# Side-chain swaps in an antibody Fv against a Gemmata SMI1/KNR4 protein

The target was an SMI1/KNR4 family protein from Gemmata obscuriglobus, possibly just one domain of it.

Target sequence: MAVQVSCPFGHRRAQGVQSLEEVETWLGRPLPEPYRSFLAGTAVSFLAANGRTLVYGRTAVMERNDTHESRAYCPGHLMIGDNSGGVALVLSLADGQVHSVGMGAMTPDCFEPVAQSFAAWQAAGFLCAE

The site combined a helical stretch, bearing E63, R64 and H68, with loops around S45, L54, E69 and S84. The binder was an antibody Fv, numbered here sequentially along each chain. Binder residues are marked VH or VL, and unmarked residues belong to the target.

Starting design: VH: EVQLQESGAELMKPGASVKISCKATGYTTTDIFLEWIKQRPGHSLEWIGEIHLGLSRGYYNEKVKGKVTFTADASSNTAYMQLSSLTSEDSAVYYCARLLLKNSYWGQGTTLTVSS VL: DIELTQSPATLSVTPGDSVSLSCRASQSIGNRLHWYQQKSHESPRLLIKYASQSLSGIPSRFSGSGSGTDFTLSINSVETEDFGVYFCQQGFRFSPTFGGGTKLDIK

This is the structural model for those sequences.
């Protein structure tokens, strides 16, 4: 339980780093491995070494998915990154596959495969569609 | 409390460039996205794009490609929008914003007037 | 892009009147329609999200309704502080787009 005394650091309040527990509460289920372990170690979003893929940390993953309503448009999937050019990377919560999808037309019908698992995506340097 | 403070009004000549700033306070992280909105009198609000504050990575509406450049200074939590080759159609109020559905936060607006 | 058409462009009323402001989307957007209020010399503020969900602190005289393509913002018993411009915004597809606005003026 958060202690709130009308201070600037409580609920009205600085926007800060989110815990893994907060992400799973927001999601309503446990995150699948190995993504859960990755996100446990990733507080802040970063640009992949390829210079193209923005990979979300714990705070951004919640905000980006809420802002784009990706969980409603792509049930069972989570935005985990984007190319800063209108393409999102989505993770299947059921089987761990990574797809790309245009942010202006987010639907599973428009998914393009990127990696067979989160681990494979990470090992390939967090590739994104052009 | 989250606040977005924009730079002051600008009077510019056609063909010039201008840089508008937006300082974000109330955050303990730079892992946030700030958006820019244009409002011309008698026109709809236009979403210009967004920038990731910590990484200085911008995403632009295709309609403004070549007109607008986003940058950021993570150490001061300040985003910048530069408009180039100004014309009278660039005269507007420019807002920085966070359009979150839990809460929306808007700067006070920067009025840009381009006249010869 | 999804176009939002707001009507009327201007609505002149006396305080105490009840009014309805319309926003029509060029295609179905479910409930992903949000309403903003912009008073003179102020930045916009969010009033209603998801067609009908009022934000905290919004007076109960404001309500939203609709789904699909047709949306309405209703103001029961307009007060003098309500005059200004009202915009709808779609949240169905990135990037966001806004309607042209309805100006609520004193008669």
């Amino acid at each position: 339980m958060a202690v709130q005394v009308s201070c600037p650091f409580g609920h009205r309040r600085a926007q800060g780093v989110q815990s893994l527990e907060e992400v799973e509460t927001w999601l309503g289920r446990p995150l699948p491995e190995p993504y859960r372990s990755f996100l446990a170690g990733t507080a802040v979003s970063f640009l992949a070494a390829n210079g193209r893929t923005l990979v979300y940390g714990r705070t951004a993953v919640m905000e980006r998915n809420d802002t784009h309503e990706s969980r409603a448009y792509c049930p069972g999937h989570l935005m985990i990154g984007d190319n800063s050019g209108g393409v999102a990377l989505v993770l299947s919560l059921a089987d761990g596959q990574v797809h790309s999808v245009g942010m202006g037309a987010m639907t599973p019908d428009c998914f393009e495969p990127v990696a067979q698992s989160f681990a494979a995506w990470q090992a390939a340097g967090f590739l994104c569609a052009e | 409390e989250v606040q977005l403070q924009e730079s002051g009004a600008e009077l510019m000549k056609p063909g010039a460039s201008v840089k508008i700033s937006c300082k974000a306070t109330g955050y303990t992280t730079t892992d946030i996205f700030l958006e820019w909105i244009k409002q011309r009198p008698g026109h709809s609000l236009e979403w210009i794009g967004e920038i990731h504050l910590g990484l200085s990575r911008g995403y632009y509406n295709e309609k403004v490609k070549g007109k607008v450049t986003f940058t950021a200074d993570a150490s001061s939590n300040t985003a910048y929008m530069q408009l180039s080759s100004l014309t009278s159609e660039d005269s507007a109020v420019y807002y920085c914003a966070r359009l979150l559905l839990k809460n929306s936060y808007w700067g006070q607006g920067t009025t840009l007037t381009v006249s010869s | 892009d999804i176009e939002l058409t707001q009507s009327p462009a201007t609505l002149s009323v006396t305080p105490g009147d009840s009014v309805s402001l319309s926003c029509r989307a060029s295609q179905s957007i479910g409930n992903r329609l949000h309403w903003y209020q912009q008073k003179s010399h102020e930045s916009p503020r969010l009033l209603i999200k998801y067609a009908s969900q009022s934000l905290s602190g919004i007076p109960s005289r404001f309500s939203g309704s609709g789904s699909g393509t047709d949306f309405t913002l209703s103001i029961n018993s307009v007060e003098t502080e309500d005059f200004g411009v009202y915009f709808c915004q779609q949240g169905f597809r990135f990037s966001p787009t806004f309607g042209g606005g309805t100006k609520l003026d004193i008669k």

All structures were computed, and each effect came from comparing predicted interfaces rather than from measurement. Each variant was built on the best design so far, the parent sequence.

## VH T28->Y, VH G58->L and VL R32->P

With these swaps, predicted association with the target was disfavored relative to the parent sequence. VH T28 had hydrogen-bonded to the Q15 backbone, whereas tyrosine found no stable partner. Proline at VL 32 still lay against Y73 but had no charge to keep the salt bridge to E69. VH 58 only grazed S84 either way. The lost polar contacts probably outweighed a new contact between VH L101 and E69.

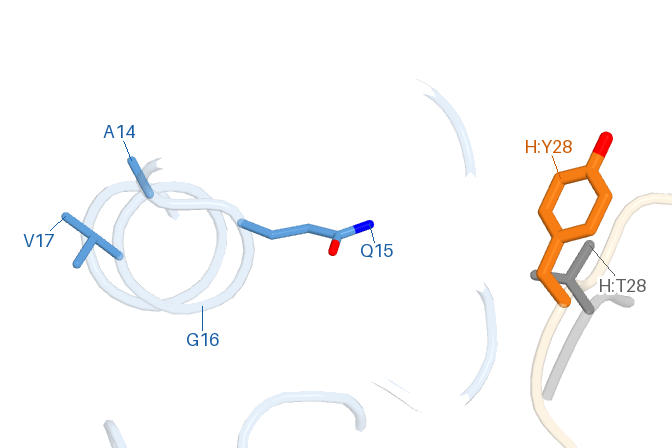
VH T28->Y near target A14 to V17, with the old side chain gray, the new one orange and target residues blue. Dashes in these pictures mark polar contacts in a single prediction; only those that persist from model to model count as bonds in the text.

## VH R57->W, VL R32->K and VL F92->Y

For predicted binding, this combination was very harmful. VH R57 had donated hydrogen bonds to the backbone of G51, R52 and N83, and also bonded to S84. Tryptophan, with its lone ring NH, kept only the packing against L47. VL Y92 lost the phenylalanine's hold on Y73, while VL K32 preserved the E69 salt bridge. Dismantling the VH R57 network seemed the likeliest cost.

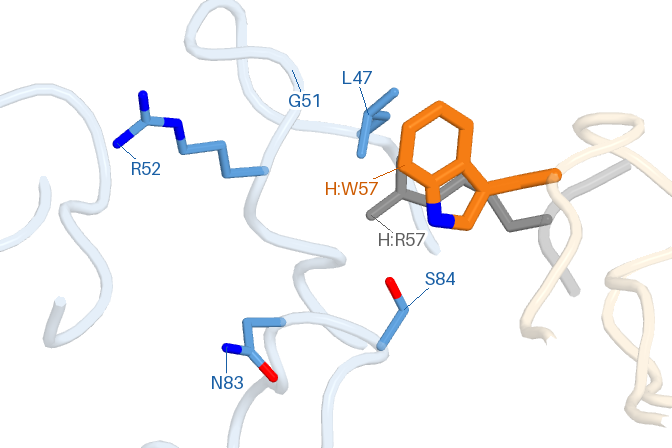
VH R57->W among target L47, G51, R52, N83 and S84.

## VH E50->D, VH R98->N and VH L100->A

This variant's predicted binding was judged far worse than the parent's. Aspartate at VH 50 still paired with R64, and VH 98 remained at the fringe of E63. Alanine at VH 100 gave up the leucine's packing against E63, and VH E35 now sat near that same carboxylate. Removing bulk and a positive charge there may have left the acids repelling each other, despite new VL hydrogen bonds to E69 and Y73.

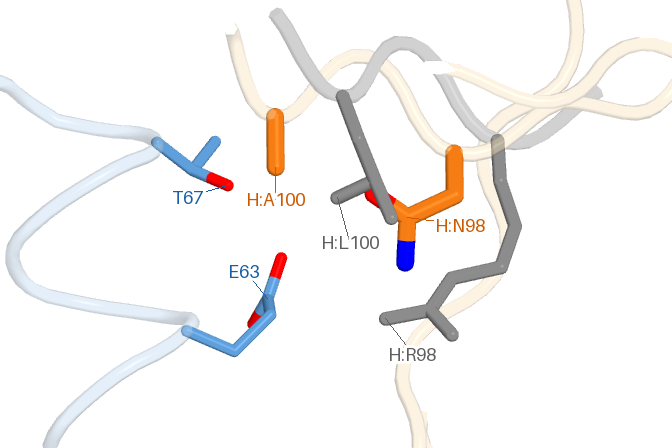
VH L100->A and VH R98->N beside target E63 and T67.

## VH E50->D, VH Y105->G and VL G91->Q

Judged against the parent, these swaps conferred greatly diminished predicted binding, and the Fv could not be placed reliably. VH Y105 had only brushed Q15, and VL G91 had been marginal to E69 and Y73. Since VH D50 had reached R64 in the previous variant, the old contacts did not explain the collapse.

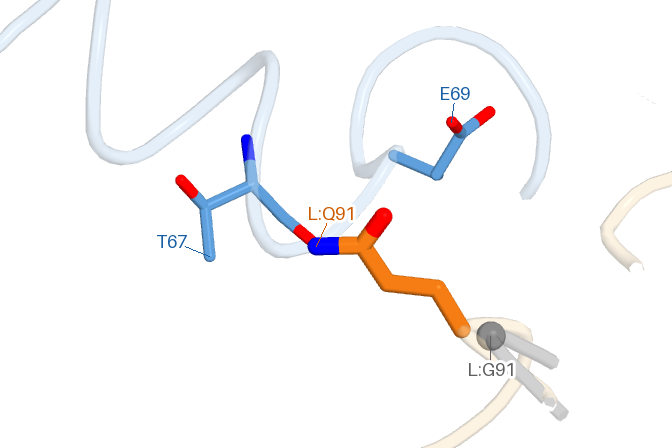
VL G91->Q near target T67 and E69.

## VH F33->I, VH H52->K and VH R57->K

Modelled association was strongly disfavored for this binder, leaving no dependable structure. In the parent, the VH F33 ring lay against L54 and R64, and VH H52 skimmed S45. Isoleucine lacks that flat face, and lysine at VH 57 keeps the charge but not arginine's spread of hydrogen-bond donors. Either loss could have mattered.

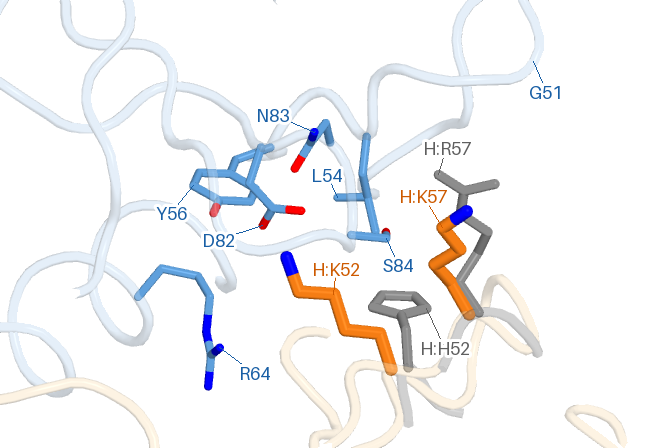
VH R57->K and VH H52->K laid onto the parent's pose, near target G51, L54 and D82 to S84.

## VH Y27->L, VH D31->W and VL R32->K

These swaps were predicted to be severely harmful to binding, and the docking became uncertain. VH Y27 had rested against Q15, and VH D31 had hydrogen-bonded to both the side chain and backbone of S45. Lysine at VL 32 had already proved able to reach E69, so suspicion fell more on the tryptophan, a bulky ring replacing a small acceptor.

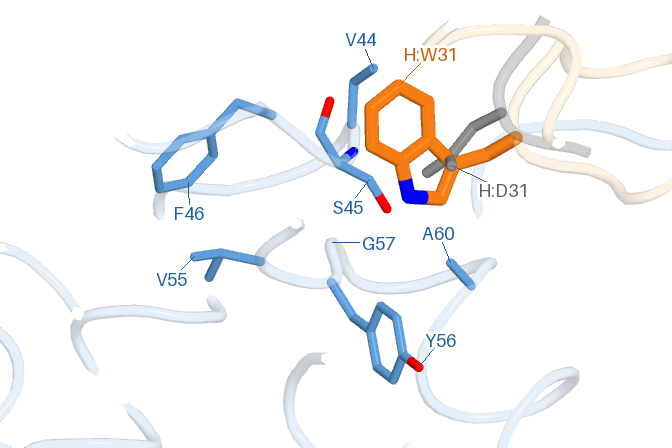
VH D31->W laid onto the parent's pose, near target V44, S45, F46 and A60.

## VH F33->V, VH E50->K and VH Y59->S

Binding of this variant was computed to be far worse, with no trustworthy placement. Lysine at VH 50 replaced the salt-bridge partner of R64 with a like charge. The other swaps removed the rings that had covered L54 and R64 (VH F33) and S84 to G86 (VH Y59). All three were plausible liabilities.

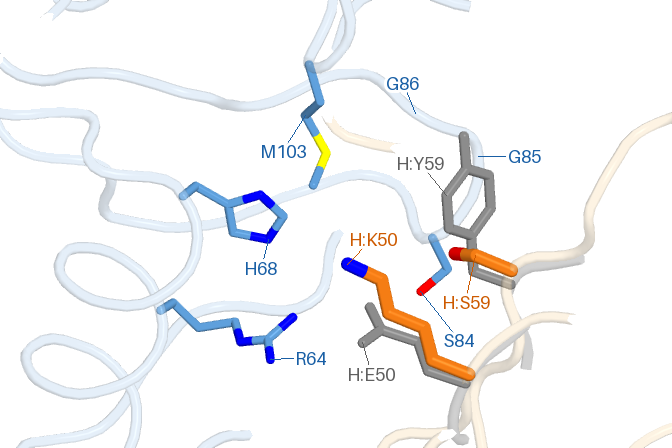
VH Y59->S and VH E50->K laid onto the parent's pose, near target R64, H68 and S84 to G86.

## VH Y27->N, VH L55->D and VH G58->P

Relative to the parent, this set sharply diminished predicted binding. VH L55 had nestled against F46 and L54, but aspartate made only glancing contact, as one might expect of a charge facing a greasy patch. VH N27 let go of Q15. Proline at VH 58 stayed peripheral to S84, though it may have strained the loop.

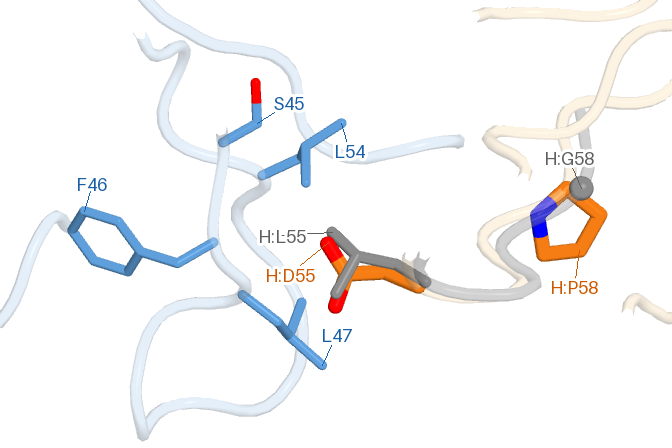
VH L55->D and VH G58->P near target S45, F46, L47 and L54.

## VH G26->F, VH D31->E and VL F92->Y

For the binder carrying these swaps, predicted association was less favorable than the parent's. VH E31 kept the S45 hydrogen bonds and reached T59, and this time VL Y92 held on to Y73. VH F26, however, lost the glycine's backbone hydrogen bond to Q15, and VL R93 slipped off G104. Those losses may account for the decline, although VH Y59 also shifted from G85 and G86 toward D82.

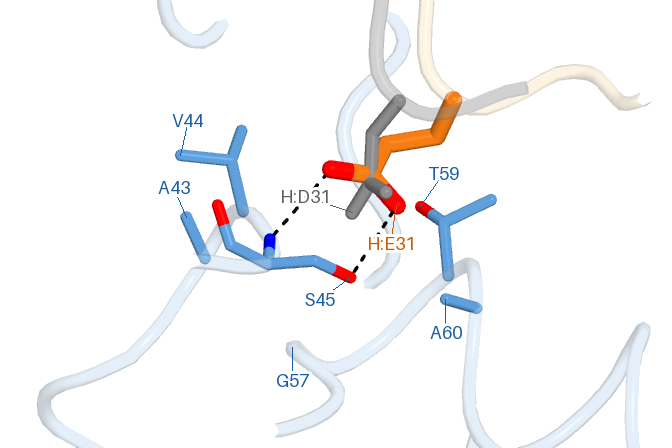
VH D31->E beside target V44, S45 and T59.

## VH R98->K, VH L101->R and VL G91->L

For predicted binding, this trio was beneficial, and it became the parent sequence. VH K98 formed a salt bridge with E63, which the arginine had hardly reached, though it also came near the positive R64. VH 101 went from grazing E69 to grazing D66, and VL 91 stayed marginal. Meanwhile VH Y59 gained hydrogen bonds to D82 and S84, and VH F33 left L54. Extra positive charge near this acidic stretch plausibly helped, but no swap could be credited alone.

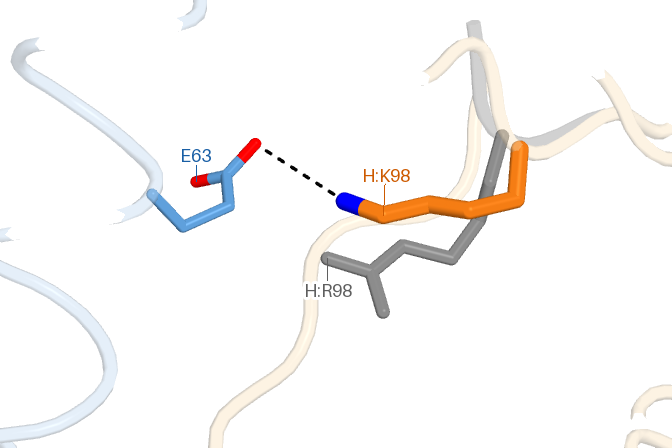
VH R98->K next to target E63.

## VH D31->N, VH E50->I and VH Y59->S

Against the new parent, this variant's predicted binding was much worse, and no convincing complex emerged. Isoleucine could not replace the salt bridge from VH E50 to R64, and serine was probably too short to reach D82 and S84 as VH Y59 had. Asparagine at VH 31 could in principle still bond to S45, but without the charge.

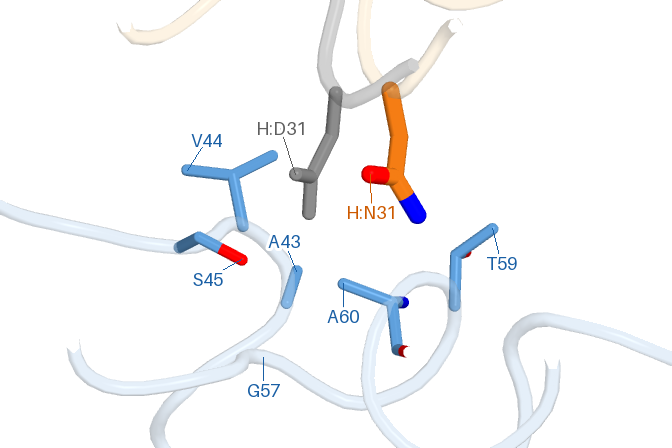
VH D31->N laid onto the parent's pose, near target V44, S45 and T59.

## VH H52->V, VL Y50->K and VL F94->L

Compared with the parent, these changes greatly reduced predicted binding. Valine at VH 52 largely withdrew from L54, where the histidine had packed, and VH Y59 lost its bonds to D82 and S84. At VL 50, lysine traded the tyrosine's packing and hydrogen bond with E69 for a salt bridge, while VL L94 kept H68 and added M103. The new charge pair apparently could not offset the lost ring contacts.

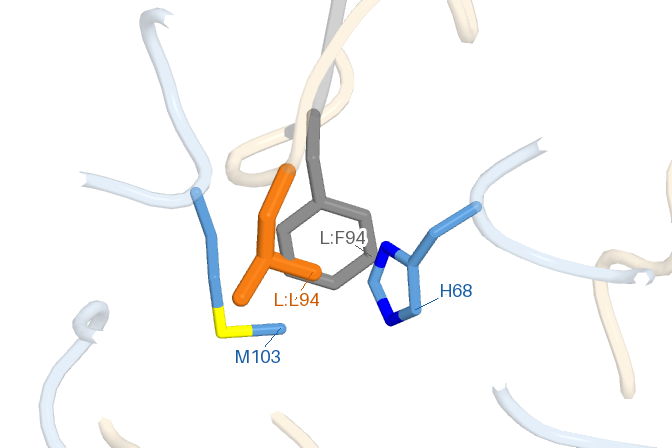
VL F94->L against target H68 and M103.

## VH K98->R, VL Q53->E and VL F94->R

Here the modelled association was on par with the parent's, which was retained. Restoring arginine at VH 98 removed both the E63 salt bridge and the close approach to R64. VL R94 lay along T67 and H68, adding to the phenylalanine's contact but bringing its own charge near R64. VL 53 had no lasting contact either way. Effects may have cancelled, or the VH K98 salt bridge may have been worth little.

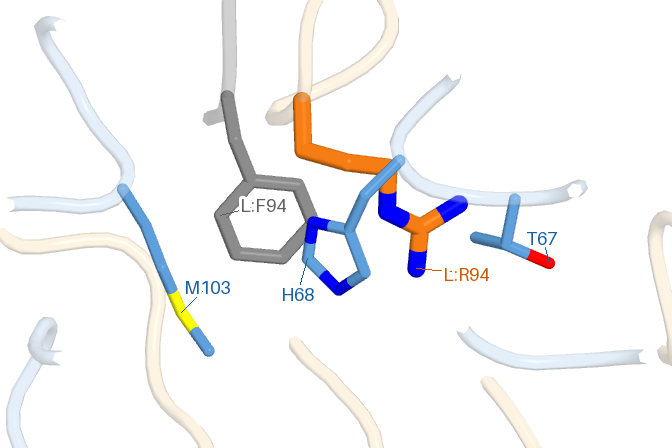
VL F94->R near target T67, H68 and M103.

## VH F33->I, VH R57->G and VH R101->E

These swaps badly harmed predicted binding, and the model settled on no reliable orientation. Glycine erased the VH 57 side chain that had bonded to G51, R52, N83 and S84. Isoleucine removed the VH 33 ring from R64, and glutamate at VH 101 would have put an acid near D66. Each could have contributed.

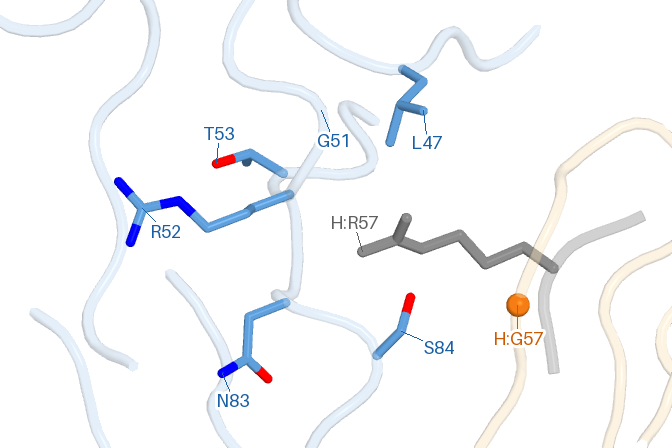
VH R57->G laid onto the parent's pose, near target G51, R52, N83 and S84.

## VH L55->N, VL R93->K and VL F94->L

This variant was predicted to bind worse than the parent. VH N55 kept L54 but lost F46, and VH Y59 dropped its hydrogen bond to S84. VL 93 stayed at the edge of G104, and VL L94 again touched both H68 and M103. As with aspartate earlier, a polar residue at VH 55 seemed a poor match for the hydrophobic patch.

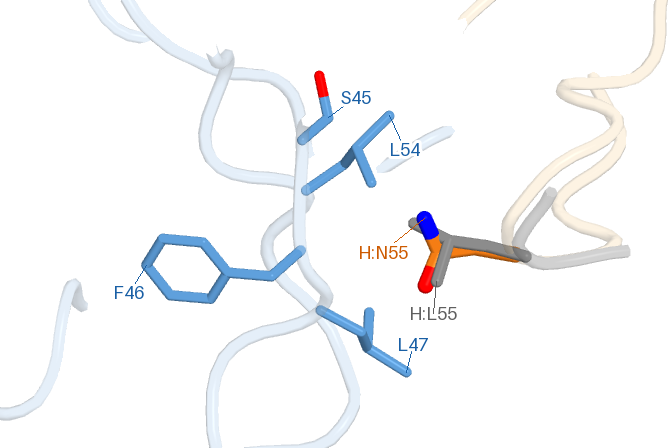
VH L55->N near target S45, F46, L47 and L54.

## VH F33->W, VL L91->I and VL F94->Y

Judged against the parent, this combination conferred improved predicted binding and was carried forward. VH F33 had been lying against R64 alone, whereas the broader tryptophan spanned L54, Y56, A60 and R64. VL Y94 added M103 to its H68 contact, and VL I91 made no steady contact. The added aromatic packing probably outweighed the lost hydrogen bonds from VH R57 to N83 and from VH Y59 to S84.

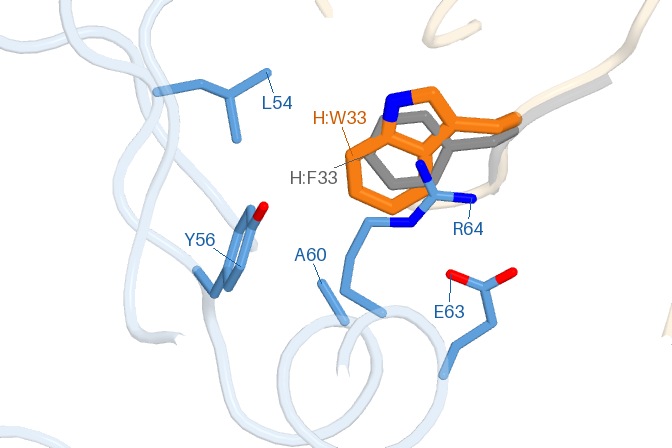
VH F33->W against target L54, Y56, A60, E63 and R64.

## The resulting design

That last variant was the best overall, with a confidently modelled interface and better predicted binding than the start. It carried VH F33->W, VH R98->K, VH L101->R, VL G91->I and VL F94->Y. In its model, VH R101 formed a salt bridge with E69 and bonded to the backbone of D66 and T67.

Final design: VH: EVQLQESGAELMKPGASVKISCKATGYTTTDIWLEWIKQRPGHSLEWIGEIHLGLSRGYYNEKVKGKVTFTADASSNTAYMQLSSLTSEDSAVYYCAKLLRKNSYWGQGTTLTVSS VL: DIELTQSPATLSVTPGDSVSLSCRASQSIGNRLHWYQQKSHESPRLLIKYASQSLSGIPSRFSGSGSGTDFTLSINSVETEDFGVYFCQQIFRYSPTFGGGTKLDIK

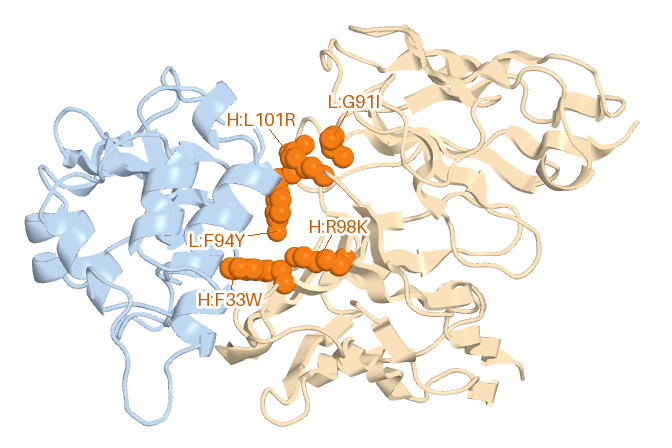
The final complex, with the target pale blue, the binder pale orange and side chains that differ from the start as orange spheres.

## What this target wants

Because swaps always came in groups, the preferences at single positions remained inferences. The predictions favored a broad aromatic at VH 33 over L54, Y56, A60 and R64, with leucine at VH 55 against F46 and histidine at VH 52 against L54. Around that packing they favored arginine at VH 57 for the G51 and R52 backbone, tyrosine at VH 59 for D82, aspartate at VH 31 for S45 and glutamate at VH 50 for R64.

Near the acidic E63 and E69, they favored basic side chains at VH 98, VH 101 and VL 32, alongside tyrosine at VL 50. Phenylalanine suited VL 92 against Y73, while VL 94 appeared more permissive, with tyrosine covering H68 and M103.

They disfavored combinations that replaced VH R57 or VH E50, shrank VH 33, VH 59 or VH 100, made VH 55 polar, or broke the contacts of VH 26 to 28 with Q15.